# Fitting a helical minibinder to a mixed surface on a phage protein

A site that combines aromatic side chains with polar loops poses two chemical problems at once. A binder has to cover the nonpolar surface, and it has to replace the water it strips from polar groups with hydrogen-bonding partners of its own. Here the target was a phage protein, and the binder was a helical minibinder of 63 residues.

Target sequence: MVSFHLKNFTKQFTYHKDRGTIQLSTDTDLESKMKFKFYYAKHKITDEFVSVEYSSDDEGMIYTRLGLSHWESDQPYFSTPEEITRLVNGHMNDHWNVILSDSLKEAINSNEMKIAEIEL

Starting binder: SREEKKEAIRLFFEVKELLKKGASLELDLKMKEFVEKSGNFGRMLKPLQNEAINEIVKVKRAQ

All structures and changes in binding were computed predictions; none was measured in a laboratory.

In the starting model, binder helix 2 lay against target Met34 and Phe36. The early turns of helix 3 met target Tyr54, Glu83, His95 and the loop from Gln75 to Ser79, while its later turns covered the target's strand residues Phe36, Phe38, Ile118 and Leu120. Each mutant was made from the current lead, the best design up to that point, and compared with it.

## The aromatic patch and its rim

The first mutant was K32V+V57I. Binder Lys32, on helix 2, had only grazed target Met34 and Phe36, while binder Val57, on helix 3, rested against target Ile118 and Leu120. The binder bearing both edits was predicted to engage the target more tightly than the starting design, and it became the current lead.

The new Val32 sat against target Phe36, and the new Ile57 reached target Phe38 and Phe78 while keeping Leu120. Binder Asn54 lost its hydrogen bond to the backbone of target Pro76. Better coverage of the aromatic rings probably outweighed that loss, although this mutant alone could not apportion the credit.

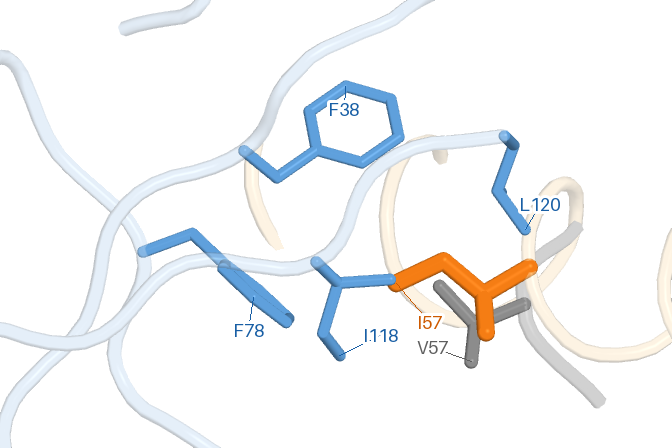
The V57I edit, with the old side chain in gray, the new one in orange, and target Phe38, Phe78, Ile118 and Leu120 in blue. In every panel, a dashed line is a polar contact in that particular model; some don't hold up in repeat predictions, and the text doesn't count them.

D28T+N54Q altered binder Asp28, which lay against target Met34 and Phe36, and binder Asn54, which touched target Gln75. Here the pair sharply lowered predicted binding. The mutant could not be placed reliably on the target, so there were no contacts to show which edit was responsible.

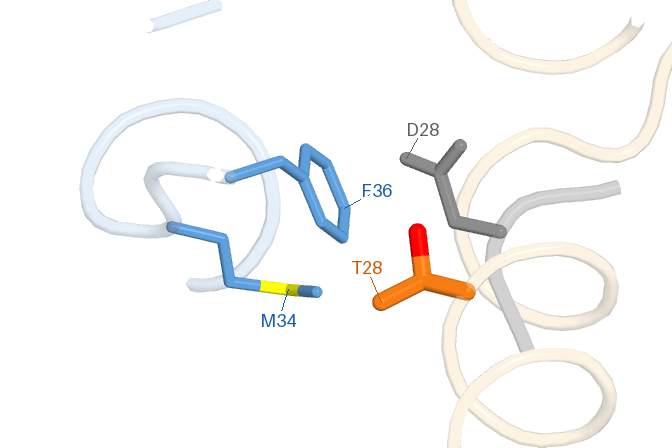
The D28T edit beside target Met34 and Phe36.

V32K returned lysine to the position where binder Val32 touched target Phe36. Swapped into the current lead, the change impaired modelled binding. Lysine still reached Phe36, but the binder shifted: its Asp28 left target Met34, and its Ile56 left target Phe36 and Phe38. In this background, valine appeared to help keep both helices seated.

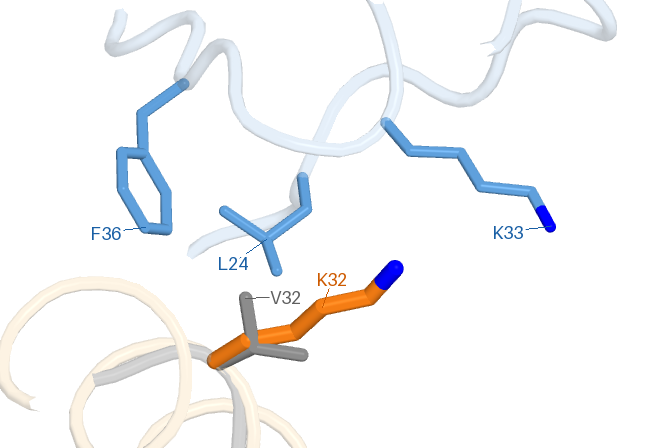
The V32K edit near target Leu24, Lys33 and Phe36, with the old binder laid onto the new pose.

I57M replaced the binder isoleucine lodged among target Phe38, Phe78 and Leu120. With methionine in place, the binder was predicted to bind far more loosely, and no dependable arrangement of the complex emerged. Valine and isoleucine both branch close to the backbone, so this site may have suited their compact shapes better than a long, flexible chain.

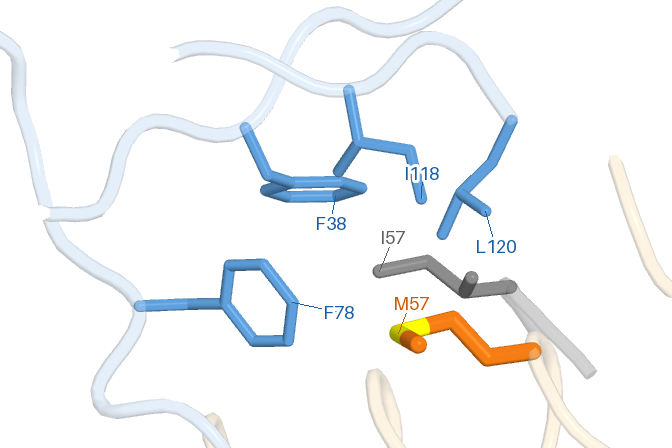
The I57M edit among target Phe38, Phe78, Ile118 and Leu120.

## The polar contacts and their nonpolar neighbors

V32K+R43Q changed binder Val32, next to target Phe36, and binder Arg43, which in this lead hydrogen-bonded to target Tyr77 and formed salt bridges with Glu83 and Asp94. The binder bearing this pair was computed to engage the target far less tightly than the current lead.

In a shifted pose, binder Gln43 hydrogen-bonded to target Thr64 and Tyr77, and binder Lys32 made only glancing contacts. Binder Asn50 gained a hydrogen bond to target Tyr54 but lost its bond to the Pro76 backbone. Neutral glutamine cannot form salt bridges, which plausibly explained why the loss exceeded that of V32K alone.

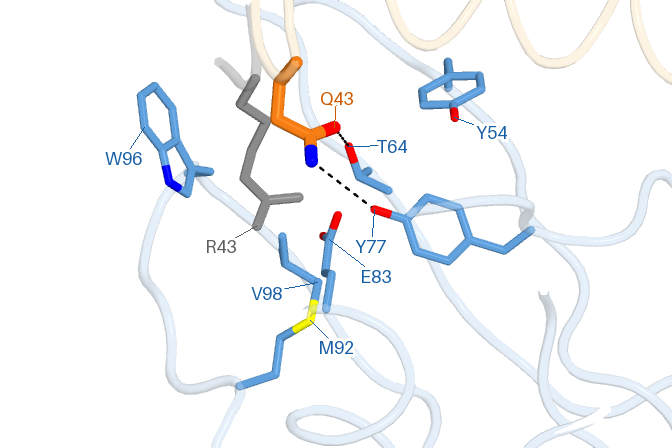
The R43Q edit with target residues including Thr64, Tyr77 and Glu83.

N50M+R61M put two methionines on helix 3. Binder Asn50 had touched target Tyr54 and hydrogen-bonded to the backbone of Pro76 and Phe78, whereas binder Arg61 merely brushed target Ile118 and Leu120. The edits greatly lowered predicted binding and left the binder's placement uncertain. Methionine could not reproduce the asparagine amide's hydrogen bonds, a likely cost, though neither edit was tested alone.

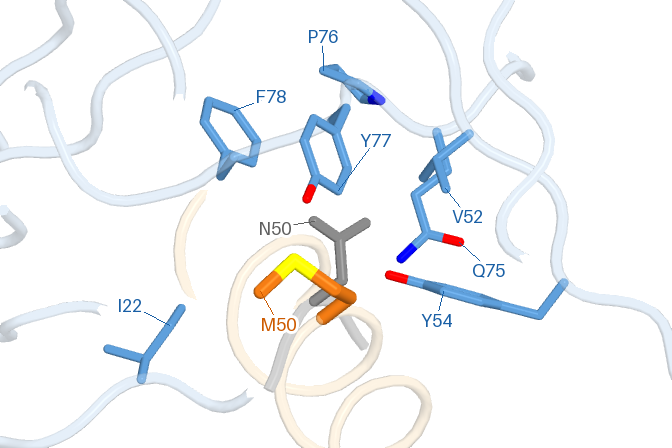
The N50M edit with target residues including Tyr54, Pro76 and Phe78.

D28V+I56V changed binder Asp28, against target Met34 and Phe36, and binder Ile56, against target Phe36 and Phe38. Introduced into the current lead, the pair severely impaired modelled binding. The binder moved, so that its Val28 met target Phe38 and its Val56 scarcely reached target Leu120. Binder leucines found new contacts with target Leu6 and Phe13, but binder Met31 and Lys60 lost target Phe36. The new packing was apparently a poor exchange for the hold on that ring.

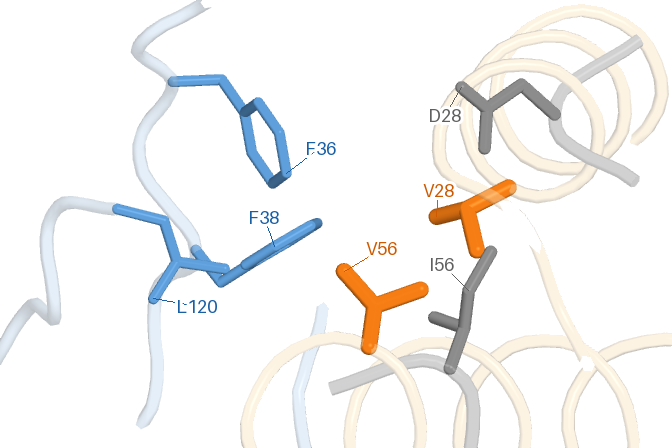
The I56V and D28V edits near target Phe36, Phe38 and Leu120, with the old binder laid onto the new pose.

N50L exchanged binder Asn50, the partner of the target's Pro76 and Phe78 backbone, for a nonpolar residue of similar size. Once leucine was in place, the binder was predicted to bind more loosely. Leucine fitted against target Tyr54, Tyr77 and Phe78, but the hydrogen bonds were gone. Filling the space probably did not compensate for leaving the loop backbone without a polar partner.

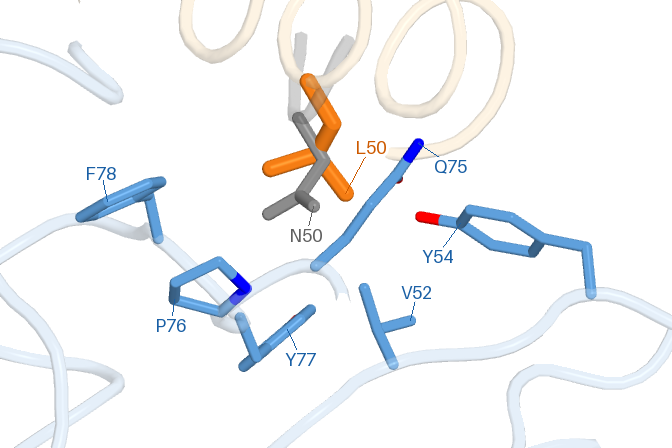
The N50L edit beside target Val52, Tyr54 and Gln75 through Phe78.

V32K+Q49E changed binder Val32, on target Phe36, together with binder Gln49, which had no consistent partner. The resulting binder was expected to engage the target less tightly than the current lead. The pose shifted, binder Lys32 lay against target Met34, and binder Glu49 also found no lasting contact. Since V32K alone had fared similarly, there was little reason to blame Q49E.

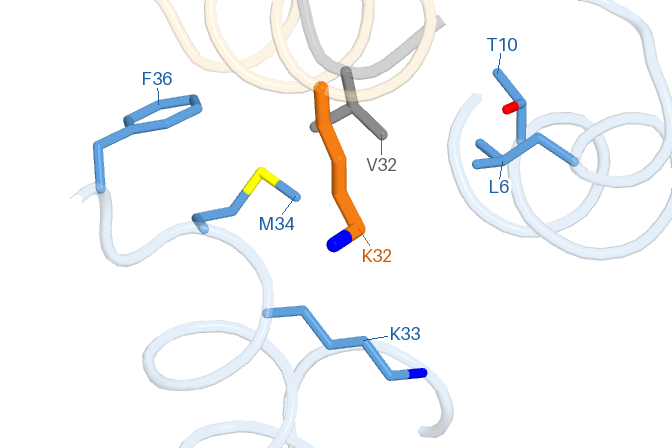
The V32K edit with target residues including Lys33, Met34 and Phe36.

D28F+N50F placed aromatic rings at binder Asp28, beside target Met34 and Phe36, and at binder Asn50, beside target Tyr54 and the loop backbone. Here predicted binding fell steeply, and no reliable pose was found. Added bulk and the removal of the amide were both possible causes.

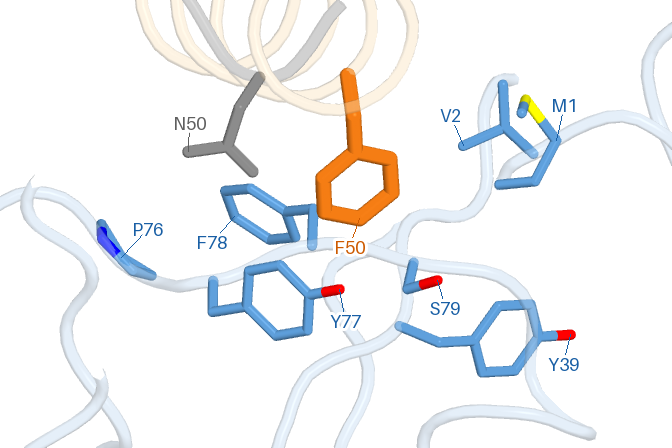
The N50F edit laid onto the earlier design's pose, near target residues including Pro76, Tyr77, Phe78 and Ser79.

## Around target Phe36 and Phe38

V35L lengthened binder Val35, a helix 2 residue with no persistent target contact. Swapped into the current lead, it boosted predicted binding, and the mutant became the new lead. The leucine made only light contact with target Phe38, while binder Ile57 gained contact with target Ile118. The extra carbon may have improved the fit at the edge of the nonpolar patch, although such small contact changes offered only a partial explanation.

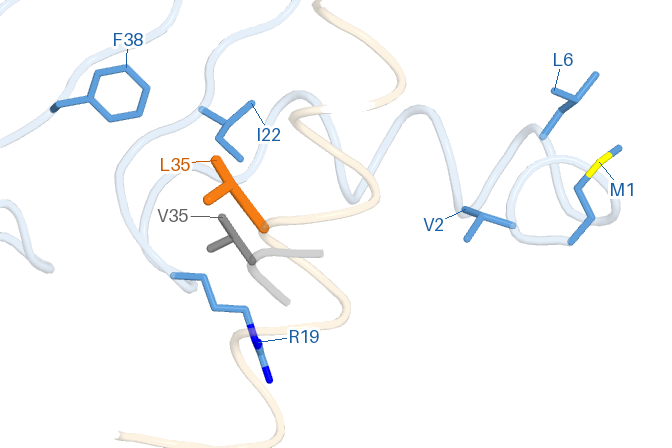
The V35L edit with target residues including Leu6, Ile22 and Phe38.

I53N replaced binder Ile53, which lay against target Phe38 and Phe78. With asparagine there, the binder was computed to bind far more loosely and could not be positioned with confidence. An amide buried against these rings would probably have given up water without gaining good hydrogen-bonding partners.

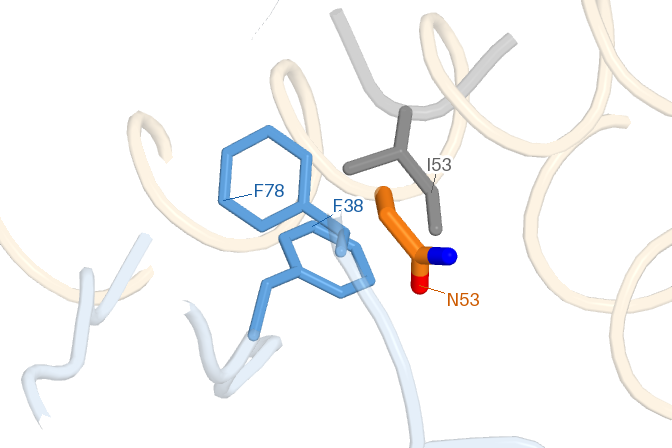
The I53N edit laid onto the earlier design's pose, beside target Phe38 and Phe78.

V32K was next made in the lead containing Leu35, where binder Val32 touched target Phe13 and Phe36. The binder bearing it was predicted to engage the target about as tightly as the current lead, and the edit was not retained. In a shifted pose, lysine lay against target Phe36 and hydrogen-bonded to the backbone of target Lys35, while binder Leu25 reached target Leu30. These contacts may have offset the loss of valine. The cost of lysine thus seemed to depend on its neighbor one helical turn away, at binder position 35.

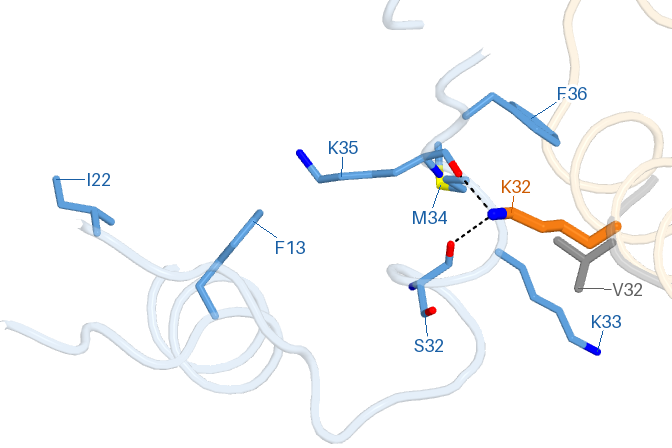
The V32K edit with target residues including Phe13, Lys35 and Phe36.

V32K+I56F combined the same replacement of binder Val32 with an enlargement of binder Ile56, which touched target Phe36 and Phe38. Here the pair raised predicted binding, and both edits were carried into the new lead.

Binder Phe56 spanned target Phe36, Phe38 and Leu120, and binder Lys32 rested on target Met34 and Phe36. Binder Lys46, Asn50 and Asn54 gave up packing against target Ser79, Tyr54 and Phe78, respectively. Because V32K alone had been neutral in this background, the gain probably came from I56F, whose broad ring could cover more of the nonpolar strand surface.

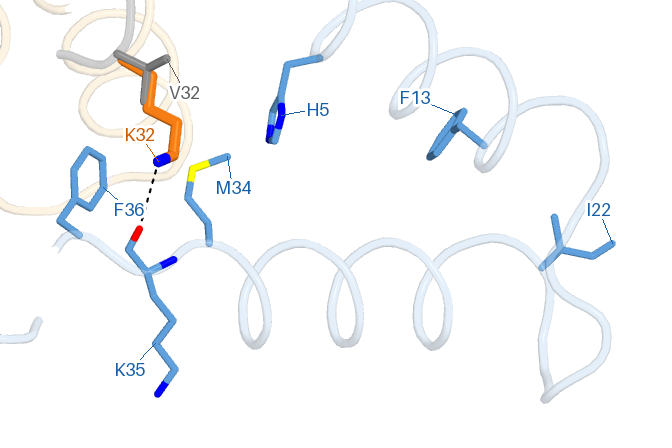
The V32K edit with target residues including Phe13, Met34 and Phe36.

## Along the binding face of helix 3

R43K+R61I edited both ends of the helix. Binder Arg43 now formed a salt bridge with target Glu83, hydrogen-bonded to His95 and lay against His95 and Val98; binder Arg61 skimmed target Ile118 and Leu120. The change did not appreciably alter modelled binding, and the lead stayed as it was.

The new Lys43 only brushed target Asn97, and binder Ile61 remained peripheral. As the pose shifted, however, binder Lys46 regained its packing against target Ser79, and binder Asn54 recovered contact with target Phe78 and a hydrogen bond to the Pro76 backbone. These gains may have balanced the missing arginine contacts.

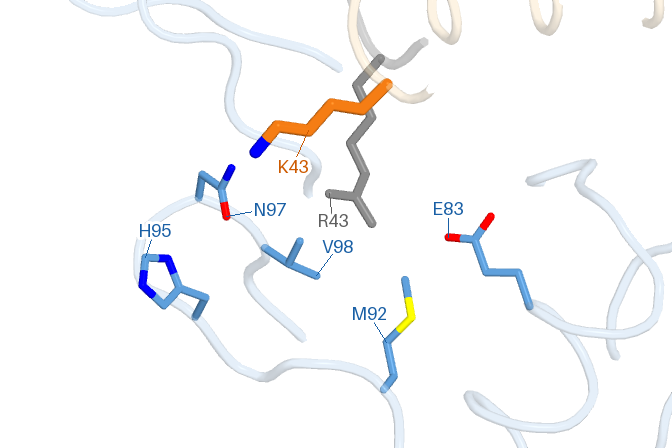
The R43K edit near target Glu83, Met92, His95, Asn97 and Val98.

I53V removed one carbon from binder Ile53, against target Phe38 and Phe78. With valine in place, the binder was predicted to bind much as before, and the lead kept isoleucine. Valine reached both rings, and binder Asn54 gained contact with target Phe78. Set beside I53N, this suggested that nonpolar character mattered more here than exact size.

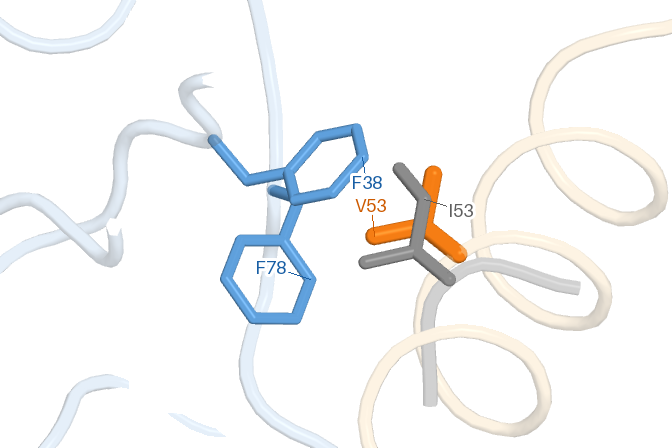
The I53V edit beside target Phe38 and Phe78.

L29E+R43Q changed binder Leu29, on target Met34, and binder Arg43, the partner of target Glu83, His95 and Val98. The binder bearing these edits was expected to engage the target less tightly than the current lead. Glutamate still touched target Met34, but the pose moved and glutamine lay against target Trp96 instead. Losing the positive charge was again a plausible cause, though L29E could also have contributed.

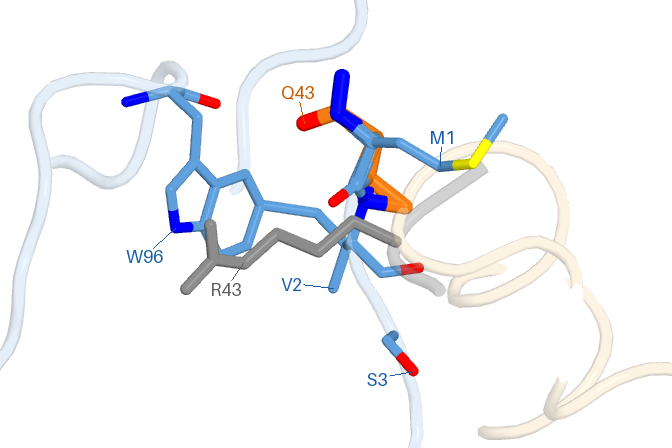
The R43Q edit near target Met1, Val2, Ser3 and Trp96, with the old binder laid onto the new pose.

N50T+F56V shortened binder Asn50, bonded to the backbone of target Pro76 and Phe78, and binder Phe56, spread across target Phe36, Phe38 and Leu120. Together the edits greatly lowered predicted binding. Threonine touched and hydrogen-bonded to target Tyr54 instead of the loop, and valine kept only a faint contact with target Leu120. Both side chains seemed too short for their predecessors' roles, but their separate costs were unresolved.

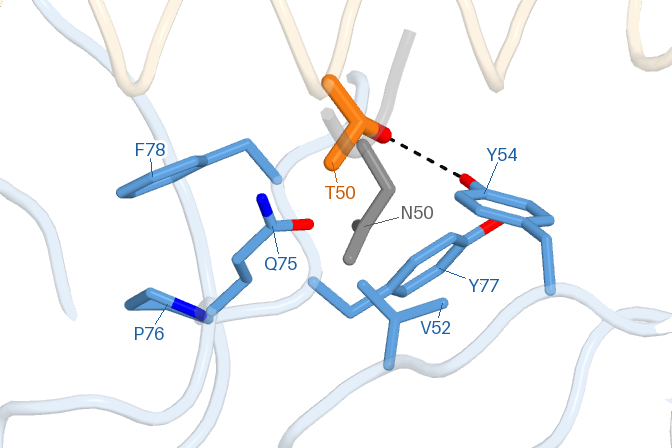
The N50T edit beside target Val52, Tyr54 and Gln75 through Phe78.

R43E+P47H reversed the charge of binder Arg43, paired with target Glu83, and replaced binder Pro47, which rested on target Tyr54. Swapped into the current lead, the pair severely impaired computed binding and yielded no trustworthy pose. Repulsion from Glu83 or crowding at Tyr54 could have accounted for this.

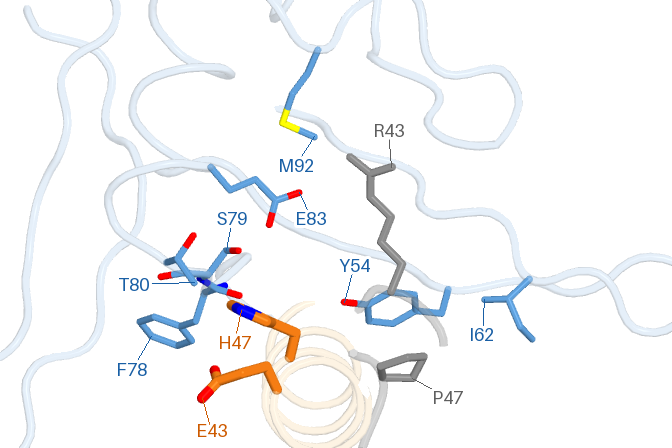
The R43E and P47H edits laid onto the earlier design's pose, near target residues including Tyr54 and Glu83.

## The interface as a whole

The best design differed from the start by V35L+I56F+V57I, with position 32 back at lysine. It was predicted to bind far better than the starting binder, and its interface was modelled with confidence.

Final binder: SREEKKEAIRLFFEVKELLKKGASLELDLKMKEFLEKSGNFGRMLKPLQNEAINEFIKVKRAQ

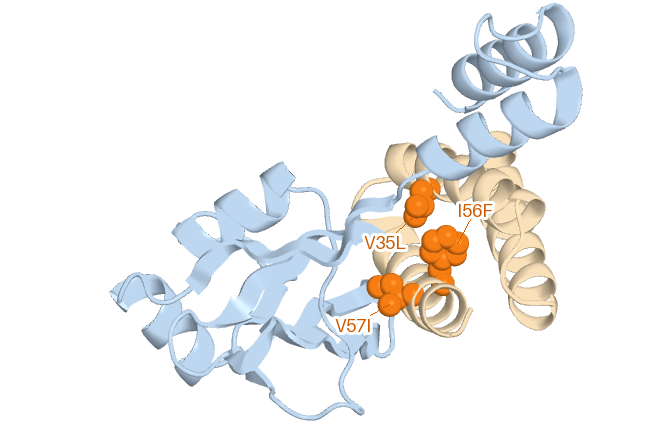
The final complex, with the target in pale blue, the binder in pale orange and the side chains that differ from the start as orange spheres.

The predictions favored a binder that covered target Phe36, Phe38, Phe78 and Leu120 with well-fitted nonpolar side chains: isoleucine or valine at binder position 53, phenylalanine at 56 and isoleucine at 57, supported by leucine at 35. With that leucine present, position 32 accepted either valine or lysine. Beside this patch, they favored asparagine at binder position 50 to hydrogen-bond with the target's loop backbone. They also appeared to favor a positive residue at 43, where arginine joined binder Lys46 in pairing with target Glu83, although position 43 was never edited alone.

The clearest things to avoid were a polar amide at binder position 53, methionine at 57 and a nonpolar replacement at 50. Valine at 56, a neutral or acidic residue at 43 and replacements of binder Asp28 also accompanied weaker predicted binding, but were seen only in double mutants. Overall, the models favored added nonpolar bulk where it fitted the target's aromatic patch, and polar partners where the target presented backbone or charge.